Design review: a nanobody against a Micromonospora PH domain-containing protein

The target is a PH domain-containing protein from Micromonospora, and the sequence shown may be only one domain of it.

Target: MWRRNFHPRLSAGPEGLILRGQWRTIRVPWSAVVRCDAGYHGITITCVDGSRVVAPAPQRSNLSRWLGRETRADVVAAYLERRAREHRRMSAGAPPRLPYEG

The binder is a nanobody of 117 residues, and its loops CDR1, CDR2 and CDR3 supply most of the contacts.

Starting nanobody: QVQLAESGGGLVQPGGSLRLSCSASGGDEIIIYEGWYRQAPGKQRELVASINVFDSSDTNYADSVKGRFTISRDNVEKRVYLEMNNLKPEDTAVYYCNADGVYDEYWGQGTQVTVSS

Here is the predicted structure of the unmutated complex.
């Protein structure tokens, strides 16, 4: 039963991050992202208002390319932080938008 | 779902050149690596070249193609290319575009490359 094992899925778009859960969707604008950390429980996104959004660790990969370097979660976290920094540079001076449901 | 479309395969003489192209569309999954695999009749599918979507200097090549093939990516158009120079008969295979995402792995349908006199 696939629904019994549903896990939130993290995606990224032009406006920011989207965490789609079974019952709700959380959107994190790029300007809201302060830090992304990979850990045992997944990827933790720390936002400008101090809130935290947790996405589950990736469950599947073709990992031979990642052997001996870093985990898949580490690569994704680093990418998300870089993208947020790039967005802030292009939007210098604008106030950050906060995470929201929708 | 992420969908991959290859183009640029064909028939070429030894020493010739081809450029494969792969476009990604659909889906909103984060893709980490893109690349090319190939499979000749009776052989296992093998990695030809891969590129880190976030760092174009992070590339990997099969030993058999180093110096002859070059992978690159256009981040604006979301296209990955394989430039194949000095082609040899042993390069004859079906070439598959591959995208390795956070949760899933995606494959194109394949494009035939034939190197023959």
């Amino acid at each position: 039963m696939w629904r019994r094992n549903f896990h939130p899925r993290l995606s990224a778009g032009p406006e920011g991050l989207i965490l789609r859960g079974q019952w709700r969707t959380i959107r994190v604008p790029w300007s809201a992202v302060v830090r992304c950390d990979a850990g045992y429980h997944g990827i933790t996104i720390t936002c400008v208002d101090g809130s935290r959004v947790v996405a589950p660790a990736p469950q599947r990969s073709n990992l031979s390319r990642w052997l001996g370097r870093e985990t898949r979660a580490d690569v994704v976290a680093a990418y998300l932080e870089r993208r947020a920094r790039e967005h802030r540079r292009m939007s210098a001076g604008a106030p950050p938008r906060l995470p929201y449901e929708g | 779902q992420v969908q991959l479309a290859e183009s640029g395969g064909g028939l070429v003489q030894p020493g010739g050149s081809l450029r494969l192209s792969c476009s990604a569309s659909g889906g909103d999954e984060i893709i980490i690596y893109e690349g090319w695999y190939r499979q000749a009749p009776g052989k296992q599918r093998e990695l030809v070249a891969s590129i880190n979507v976030f760092d174009s200097s992070d590339t990997n090549y099969a030993d058999s193609v180093k110096g002859r093939f070059t992978i690159s990516r256009d981040n604006v158009e979301k296209r990955v290319y394989l430039e194949m120079n000095n082609l040899k008969p042993e390069d004859t295979a079906v070439y598959y575009c591959n995208a390795d995402g956070v949760y899933d792995e995606y494959w194109g349908q394949g494009t035939q490359v034939t190197v023959s006199s």

Residues are numbered sequentially along each chain, not by an antibody scheme. Every structure and every change in binding described here was computed by prediction; none was measured in a laboratory.

The site on the target combined positive charge with greasy patches. A strand carried R9, L10, S11 and A12, with R20 on another strand. A helix offered R72, V75, V76, Y79 and R82, and loops added P58 and R65. In the starting model, the nanobody met the arginines with acids: D28 paired with R20, E29 and D104 with R9, D58 with R69, and D100 with R72. Between these, I30 lay against S11, A12 and Y79, I32 against R72, V75 and V76, and F54 against V75 and Y79. In CDR3, V102 touched P58 and V76, while Y103 covered R9, L10 and P58 and its side chain hydrogen-bonded to the backbone of L10. This design was the first template.

1. The first mutant carried D28M in CDR1 and G101R in CDR3. It ranked lower than the template, which stayed in place. D28 had formed a salt bridge with the target's R20 and rested on S11, while G101 only grazed R72. The mutant's own placement was too uncertain to read new contacts. A likely reason is charge: methionine cannot pair with R20, and the new arginine arrived near another arginine. The two effects could not be separated.

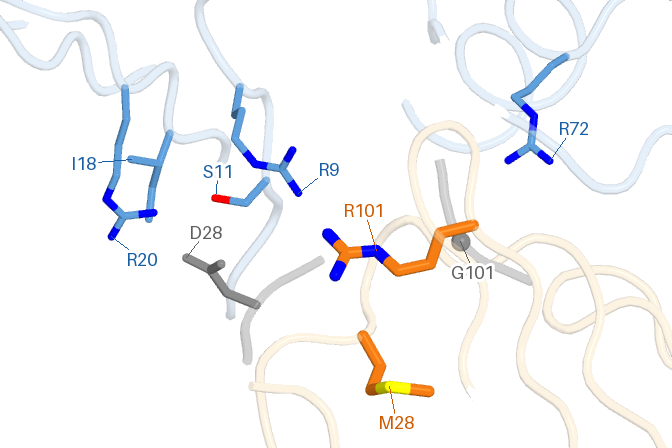
Close-up of D28M and G101R laid onto the template's pose, with the old side chains gray, the new ones orange and target residues R9, S11, I18, R20 and R72 blue. Here and below, any dashes link polar atoms that lie close in one sampled model; the text goes by what most predictions agree on, which may be fewer bonds.

2. Next came Y33Q in CDR1, F54L in CDR2 and Y103L in CDR3. This mutant also ranked lower, so the template was kept. Y33 had packed on the target's R65 and hydrogen-bonded to R69, F54 had covered V75 and Y79, and Y103 had combined packing on R9, L10 and P58 with its bond to the backbone of L10. All three edits removed an aromatic ring, which probably weakened the predicted packing, but no reliable mutant pose showed which loss mattered most.

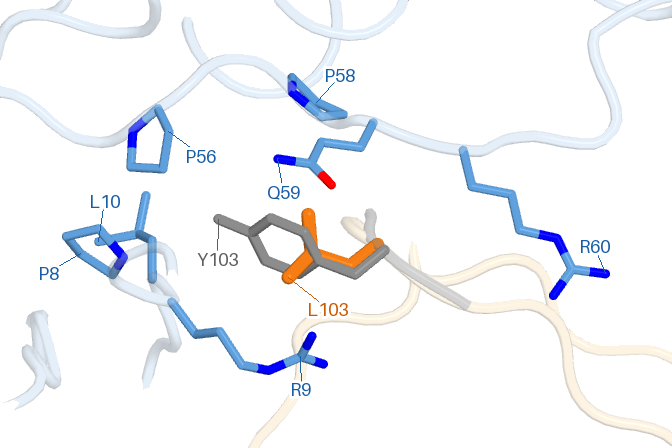
Close-up of Y103L laid onto the template's pose, with target residues P8, R9, L10, P56, P58, Q59 and R60.

3. E29I in CDR1 and G101N in CDR3 were tried together, and the mutant ranked lower. The template did not change. E29 had held a salt bridge with the target's R9, and G101 had made only slight contact with R72. Isoleucine has no charge to offer R9, which may account for part of the drop. The contribution of G101N remained unknown, since the model could not settle how this mutant sat.

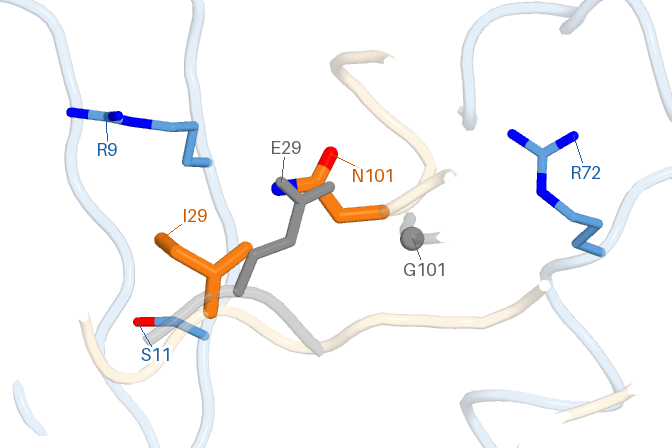
Close-up of E29I and G101N, with target residues R9, S11 and R72.

4. The fourth mutant combined F54D and D58E in CDR2 with G101A in CDR3. It ranked level with the template, which was not replaced. F54 had packed on the target's V75 and Y79; D54 kept Y79 and formed a salt bridge with R82. E58 lost the pairing that D58 had made with R69, while A101 gained a backbone hydrogen bond to R72. The binder's I32 and L47 also picked up contacts, with Y79 and with L63 and W66 respectively. Gains and losses seemed to offset one another, the new acid beside R82 being a plausible gain.

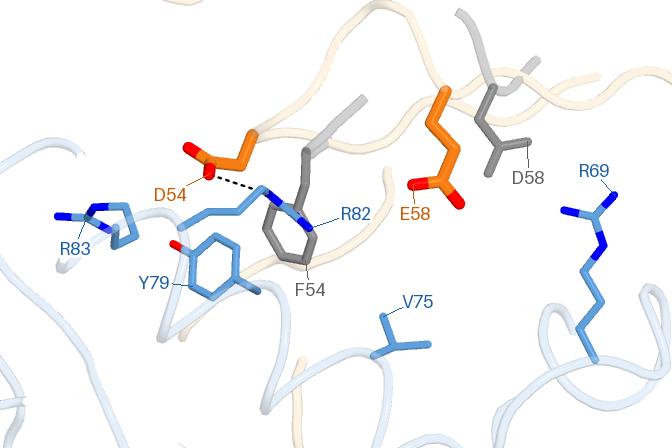
Close-up of F54D and D58E, with target residues R69, V75, Y79, R82 and R83.

5. D28N in CDR1 was paired with Y103D in CDR3. The result ranked lower, and the template stood. D28 had bridged to the target's R20; asparagine is similar in size but carries no charge. Y103 had lain over R9, L10 and P58, and aspartate has no ring with which to do so. Either loss could have contributed to the weaker prediction. The mutant's interface was not resolved well enough to choose between them.

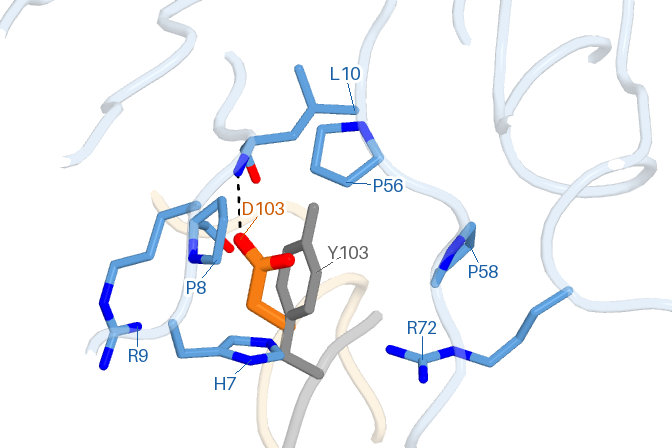
Close-up of Y103D, with target residues H7, P8, R9, L10, P56, P58 and R72.

6. I30N and Y33S in CDR1 were joined by D100S in CDR3. Again the mutant ranked lower and the template was retained. I30 had sat against the target's S11, A12 and Y79, Y33 had met R65 and R69, and D100 had paired with R72. The edits replaced a greasy side chain, an aromatic one and an acid with small or polar groups, so a loss of both packing and charge pairing is a reasonable inference. With no dependable pose, it could not be divided among them.

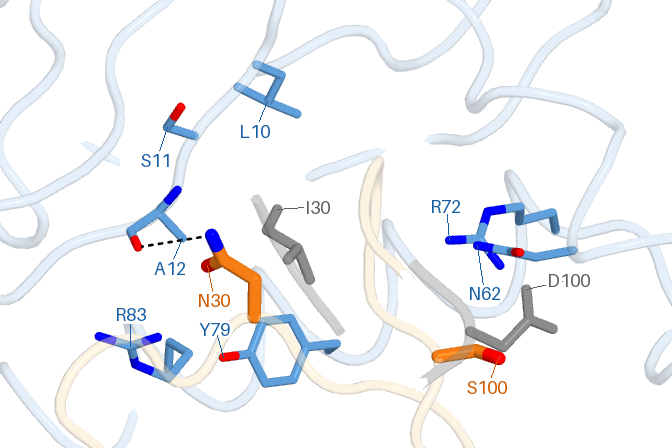
Close-up of I30N and D100S, with target residues L10, S11, A12, N62, R72, Y79 and R83.

7. Here N52H and D58E in CDR2 accompanied Y103D in CDR3. The mutant ranked lower, leaving the template as it was. N52 had made no steady contact with the target, and D58 had paired with R69. Y103 had been the broadest contact of the three, reaching R9, L10 and P58. Its replacement by a small, charged side chain is the likeliest weakness, though the histidine's effect was untested alone and the predicted arrangement was unclear.

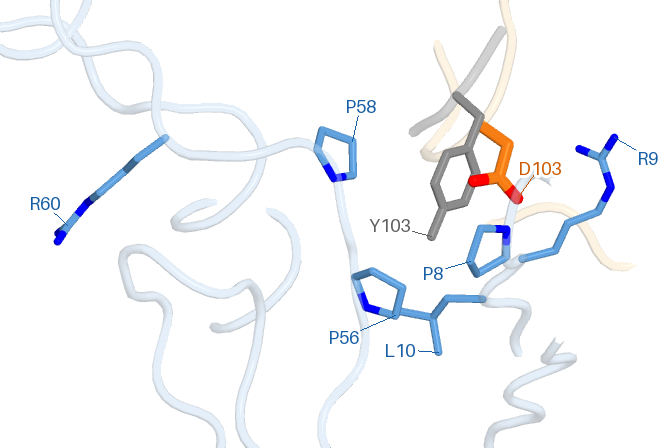
Close-up of Y103D, with target residues P8, R9, L10, P56, P58 and R60.

8. This mutant held D28L and I32E in CDR1 and Y103D in CDR3. It ranked lower; the template carried on. I32 had packed on the target's R72, V75 and V76, D28 had bridged to R20, and Y103 had covered R9, L10 and P58. The edits put a greasy residue where an acid had faced arginine and acids where greasy or aromatic residues had packed. That reversal probably suited the site poorly, although no trustworthy mutant contacts were available to confirm it.

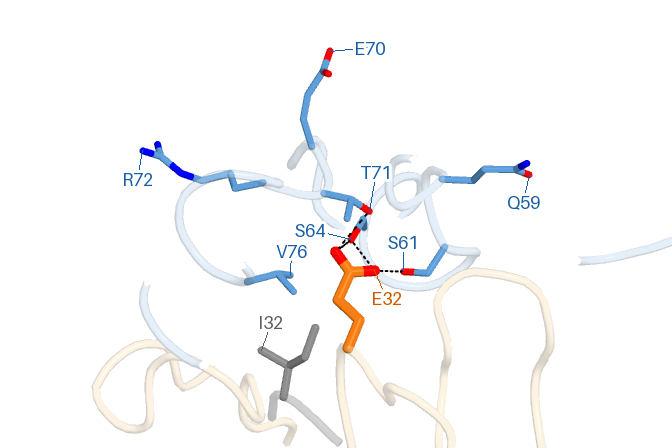
Close-up of I32E, with target residues Q59, S61, S64, E70, T71, R72 and V76.

9. I32F in CDR1 and Y103W in CDR3 followed. The mutant ranked lower, and the template was unchanged. Both edits kept greasy or aromatic character, so lost polarity or charge was not the whole story. The old I32 had fitted against the target's R72, V75 and V76, and Y103 had hydrogen-bonded to the backbone of L10 as well as packing. The larger side chains may have fitted less well, but the uncertain model left this as a guess.

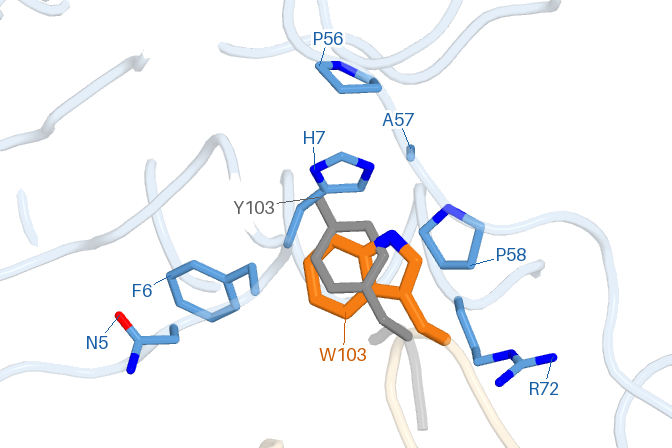
Close-up of Y103W, with target residues N5, F6, H7, P56, A57, P58 and R72.

10. I32T in CDR1 was combined with G101R in CDR3. This mutant ranked lower and did not displace the template. I32 had packed on the target's V75 and V76 and along R72. Threonine is smaller and more polar, so it probably offered those valines less. G101R also placed a positive charge near R72, leaving two possible causes and no firm pose to distinguish them.

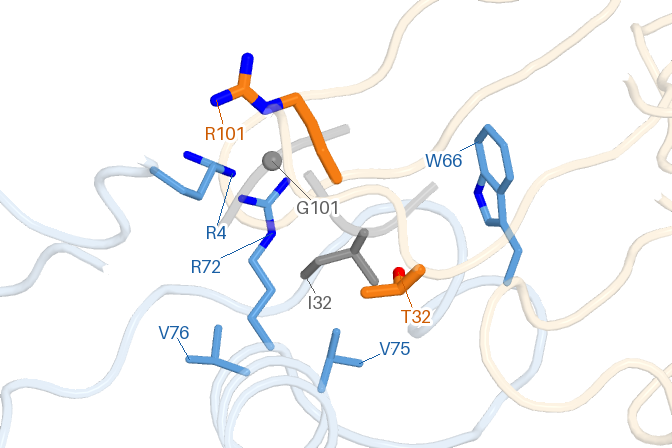
Close-up of I32T and G101R, with target residues R4, W66, R72, V75 and V76.

11. The edits were E29D and Y33A in CDR1 and N52F in CDR2. This mutant ranked higher and became the template. D29 only grazed the target's R9, where E29 had formed a salt bridge, and A33 kept packing on R65 but lost the hydrogen bond to R69. F52, however, packed on W66 and R69, where N52 had held nothing steadily. Elsewhere, D28 bridged to R9 as D104 let go of it, L47 reached S64 and S50 reached R65. The new aromatic contact with W66 may have helped, but the three edits were not tested apart.

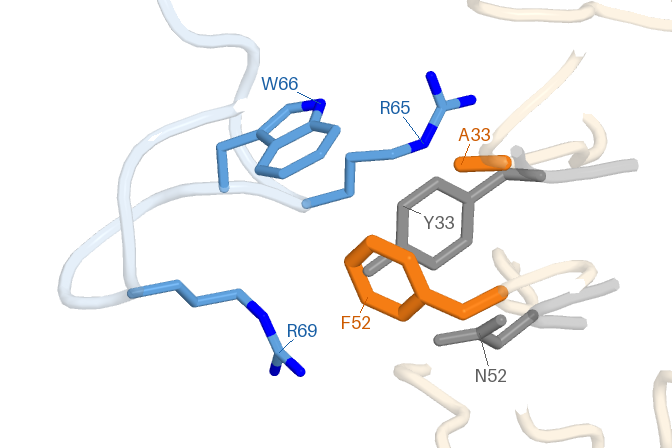
Close-up of Y33A and N52F, with target residues R65, W66 and R69.

12. I32V and G35T, both in CDR1, were tested on the new template. The mutant ranked lower and was set aside. I32 was by then touching the target's W66, R72 and V76, while G35 made only light contact with R65. Valine is greasy but smaller than isoleucine, so some packing may have been lost. Threonine in place of glycine was an equally open suspect, as the mutant's contacts could not be read with confidence.

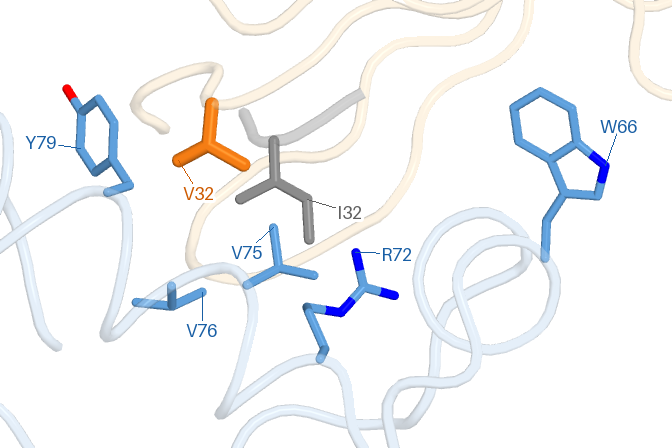
Close-up of I32V, with target residues W66, R72, V75, V76 and Y79.

13. V53P in CDR2 and V102F in CDR3 came together. The mutant ranked far higher and became the template. V102 had packed on the target's V76 and made a backbone hydrogen bond to R60; F102 packed on I43, P58, R72, A73 and V76. Residue 53 had no steady contact before or after. I30 also gained V76, I32 gained V75 and A33 gained W66, while L47, S50 and F52 lost contacts with S64, R65 and R69. The large aromatic ring at 102 is the likelier source of the predicted gain, but proline's share was never isolated.

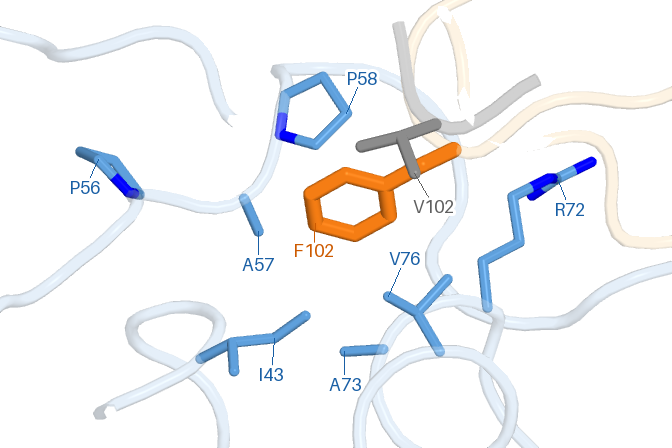
Close-up of V102F, with target residues I43, P56, A57, P58, R72, A73 and V76.

14. A33T in CDR1 joined F102I and Y103W in CDR3. The mutant ranked far lower, so the template remained. A33 had packed on the target's W66, F102 on I43, P58, R72, A73 and V76, and Y103 on R9, L10 and P58, with hydrogen bonds as well. Isoleucine is greasy but lacks phenylalanine's ring, which may have cost contact in that patch. The other two edits could also have contributed, and no clear mutant interface emerged.

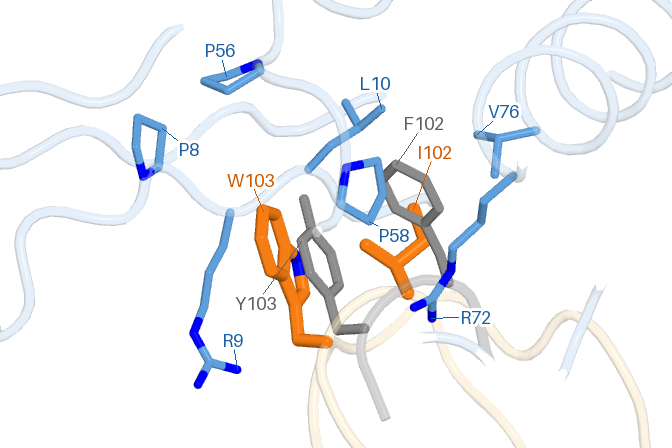
Close-up of F102I and Y103W, with target residues P8, R9, L10, P56, P58, R72 and V76.

15. A33W in CDR1 and F102Y in CDR3 were the next pair. The mutant ranked far lower, and the template was kept. Y102 still packed on the target's I43, P58, R72, A73 and V76, so the listed contacts gave no reason to blame that edit. W33 only brushed R65 and W66, and F52 lost W66. D29 gained a salt bridge with R9, and G27 and D28 gained backbone hydrogen bonds to S11 and R9, while D28 left S11. Tryptophan's bulk may have disturbed the neighboring packing, but the contacts did not fully explain so large a fall.

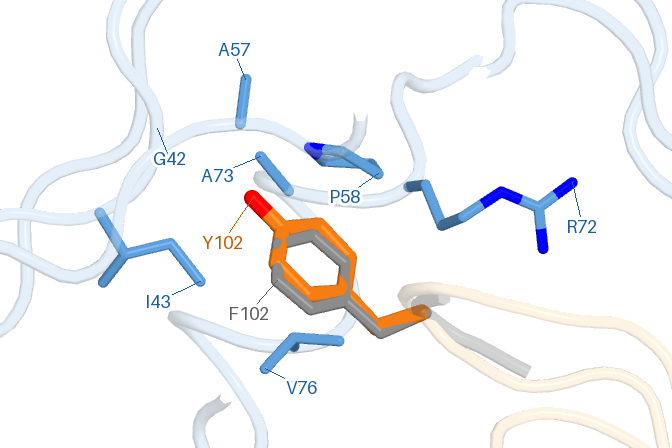
Close-up of F102Y, with target residues G42, I43, A57, P58, R72, A73 and V76.

16. D29E in CDR1, F52N in CDR2 and F102V in CDR3 were combined. This mutant ranked far lower and the template held. D29 had barely met the target's R9, whereas F52 had packed on W66 and L67, and F102 had spanned I43, P58, R72, A73 and V76. Two aromatic rings were lost at once, a probable reason for the predicted decline. Their separate costs stayed hidden, as did the mutant's exact placement.

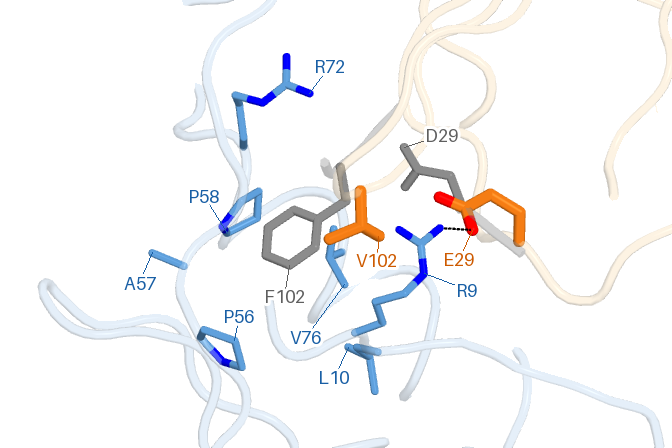
Close-up of F102V and D29E, with target residues R9, L10, P56, A57, P58, R72 and V76.

17. D28S in CDR1 and F102A in CDR3 gave a mutant that ranked far lower. The template was not replaced. D28 had formed a salt bridge with the target's R9 and packed on S11; serine has no charge for that arginine. F102 had filled the patch around I43, P58, R72, A73 and V76, and alanine is much too small to cover the same area. Both losses probably counted, but the unresolved pose could not apportion them.

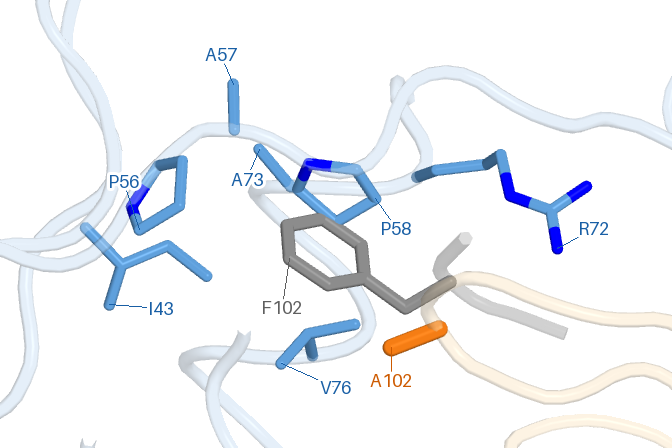
Close-up of F102A, with target residues I43, P56, A57, P58, R72, A73 and V76.

18. F52W in CDR2 was tried with E105G in CDR3. The mutant ranked lower, and the template stayed. W52 still packed on the target's W66 but exchanged L67 for V75. At 105, glutamate had held a salt bridge with R65, and glycine made no steady contact. Loss of that charged pair is a sensible explanation, though the altered aromatic packing could have mattered too.

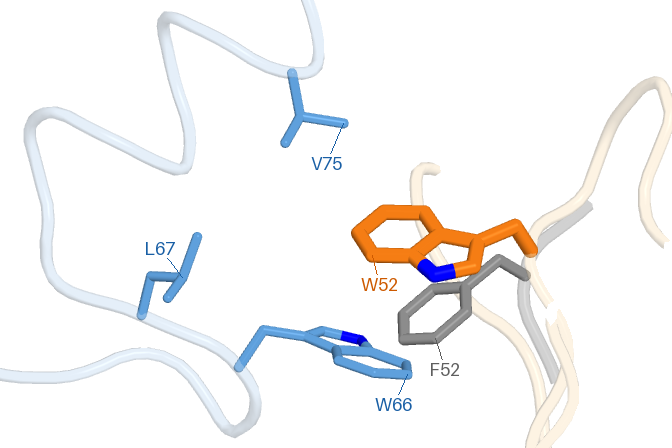
Close-up of F52W, with target residues W66, L67 and V75.

19. The last mutant carried F52I in CDR2 and D100P in CDR3. It ranked far lower, so the template survived. I52 lost its steady hold on the target's W66 and L67. D100 had bridged to R60 and R72, hydrogen-bonded to S64 and packed on W66; P100 kept only W66. N98 also lost its hydrogen bond to R65, and G101 its backbone hydrogen bond to R60. Proline's lack of charge probably explains much of the drop, with the loss of the ring at 52 as a second candidate.

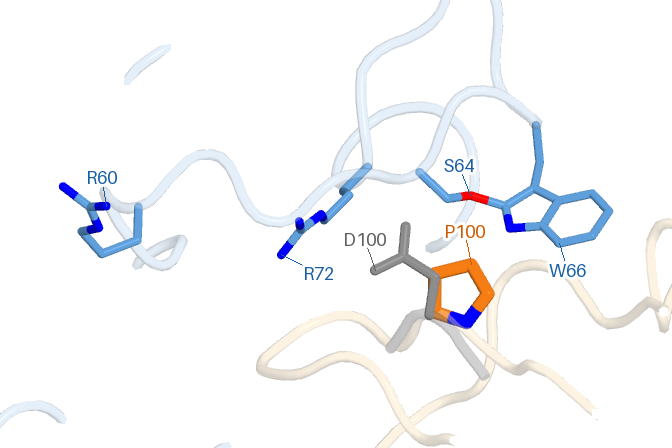
Close-up of D100P, with target residues R60, S64, W66 and R72.

The best design overall was therefore the mutant from paragraph 13, which carried E29D, Y33A, N52F, V53P and V102F relative to the start and was predicted to rank far higher than it.

Final nanobody: QVQLAESGGGLVQPGGSLRLSCSASGGDDIIIAEGWYRQAPGKQRELVASIFPFDSSDTNYADSVKGRFTISRDNVEKRVYLEMNNLKPEDTAVYYCNADGFYDEYWGQGTQVTVSS

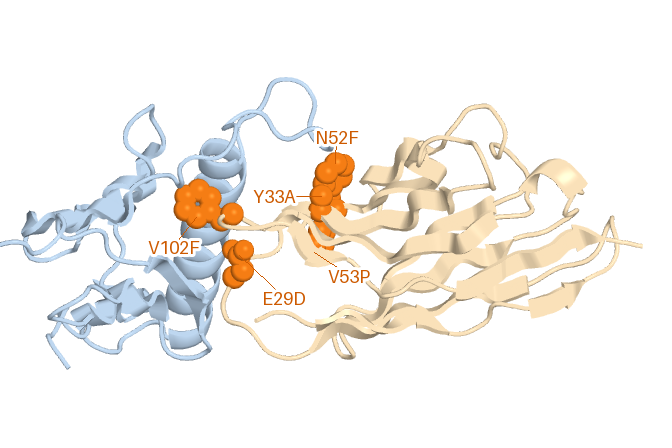
The whole final complex, with the target pale blue, the binder pale orange and the side chains that differ from the start shown as orange spheres.

Taken together, the predictions favor a binder that pairs acids with the target's arginines and places aromatic or greasy side chains between them. Position 102 is the center of the greasy contact: phenylalanine reached I43, P58, R72, A73 and V76, and isoleucine, valine, alanine and tyrosine all appeared in mutants that ranked far lower. Tyrosine kept the same packing, however, so its case remains unclear. At 103, tyrosine is favored for joining packing on R9, L10 and P58 to a hydrogen bond with L10's backbone; leucine, aspartate and tryptophan never appeared in a mutant that ranked higher. Phenylalanine at 52 is favored against W66 and L67, and isoleucine at 32 against R72 and V75.

Acids are favored at 28, facing R9, at 100, facing R60 and R72, and at 105, facing R65. Uncharged replacements at these positions all came in lower-ranked mutants. A small residue seems to suit 33, where alanine was carried forward and threonine and tryptophan were not. Position 54 looks more tolerant, since aspartate there appeared in a mutant that ranked level. At 101, alanine came in that same mutant, while arginine, a poor match for nearby R72, is best avoided. Every mutant combined several edits, so these preferences are leads, and testing single edits would be the best way to firm them up.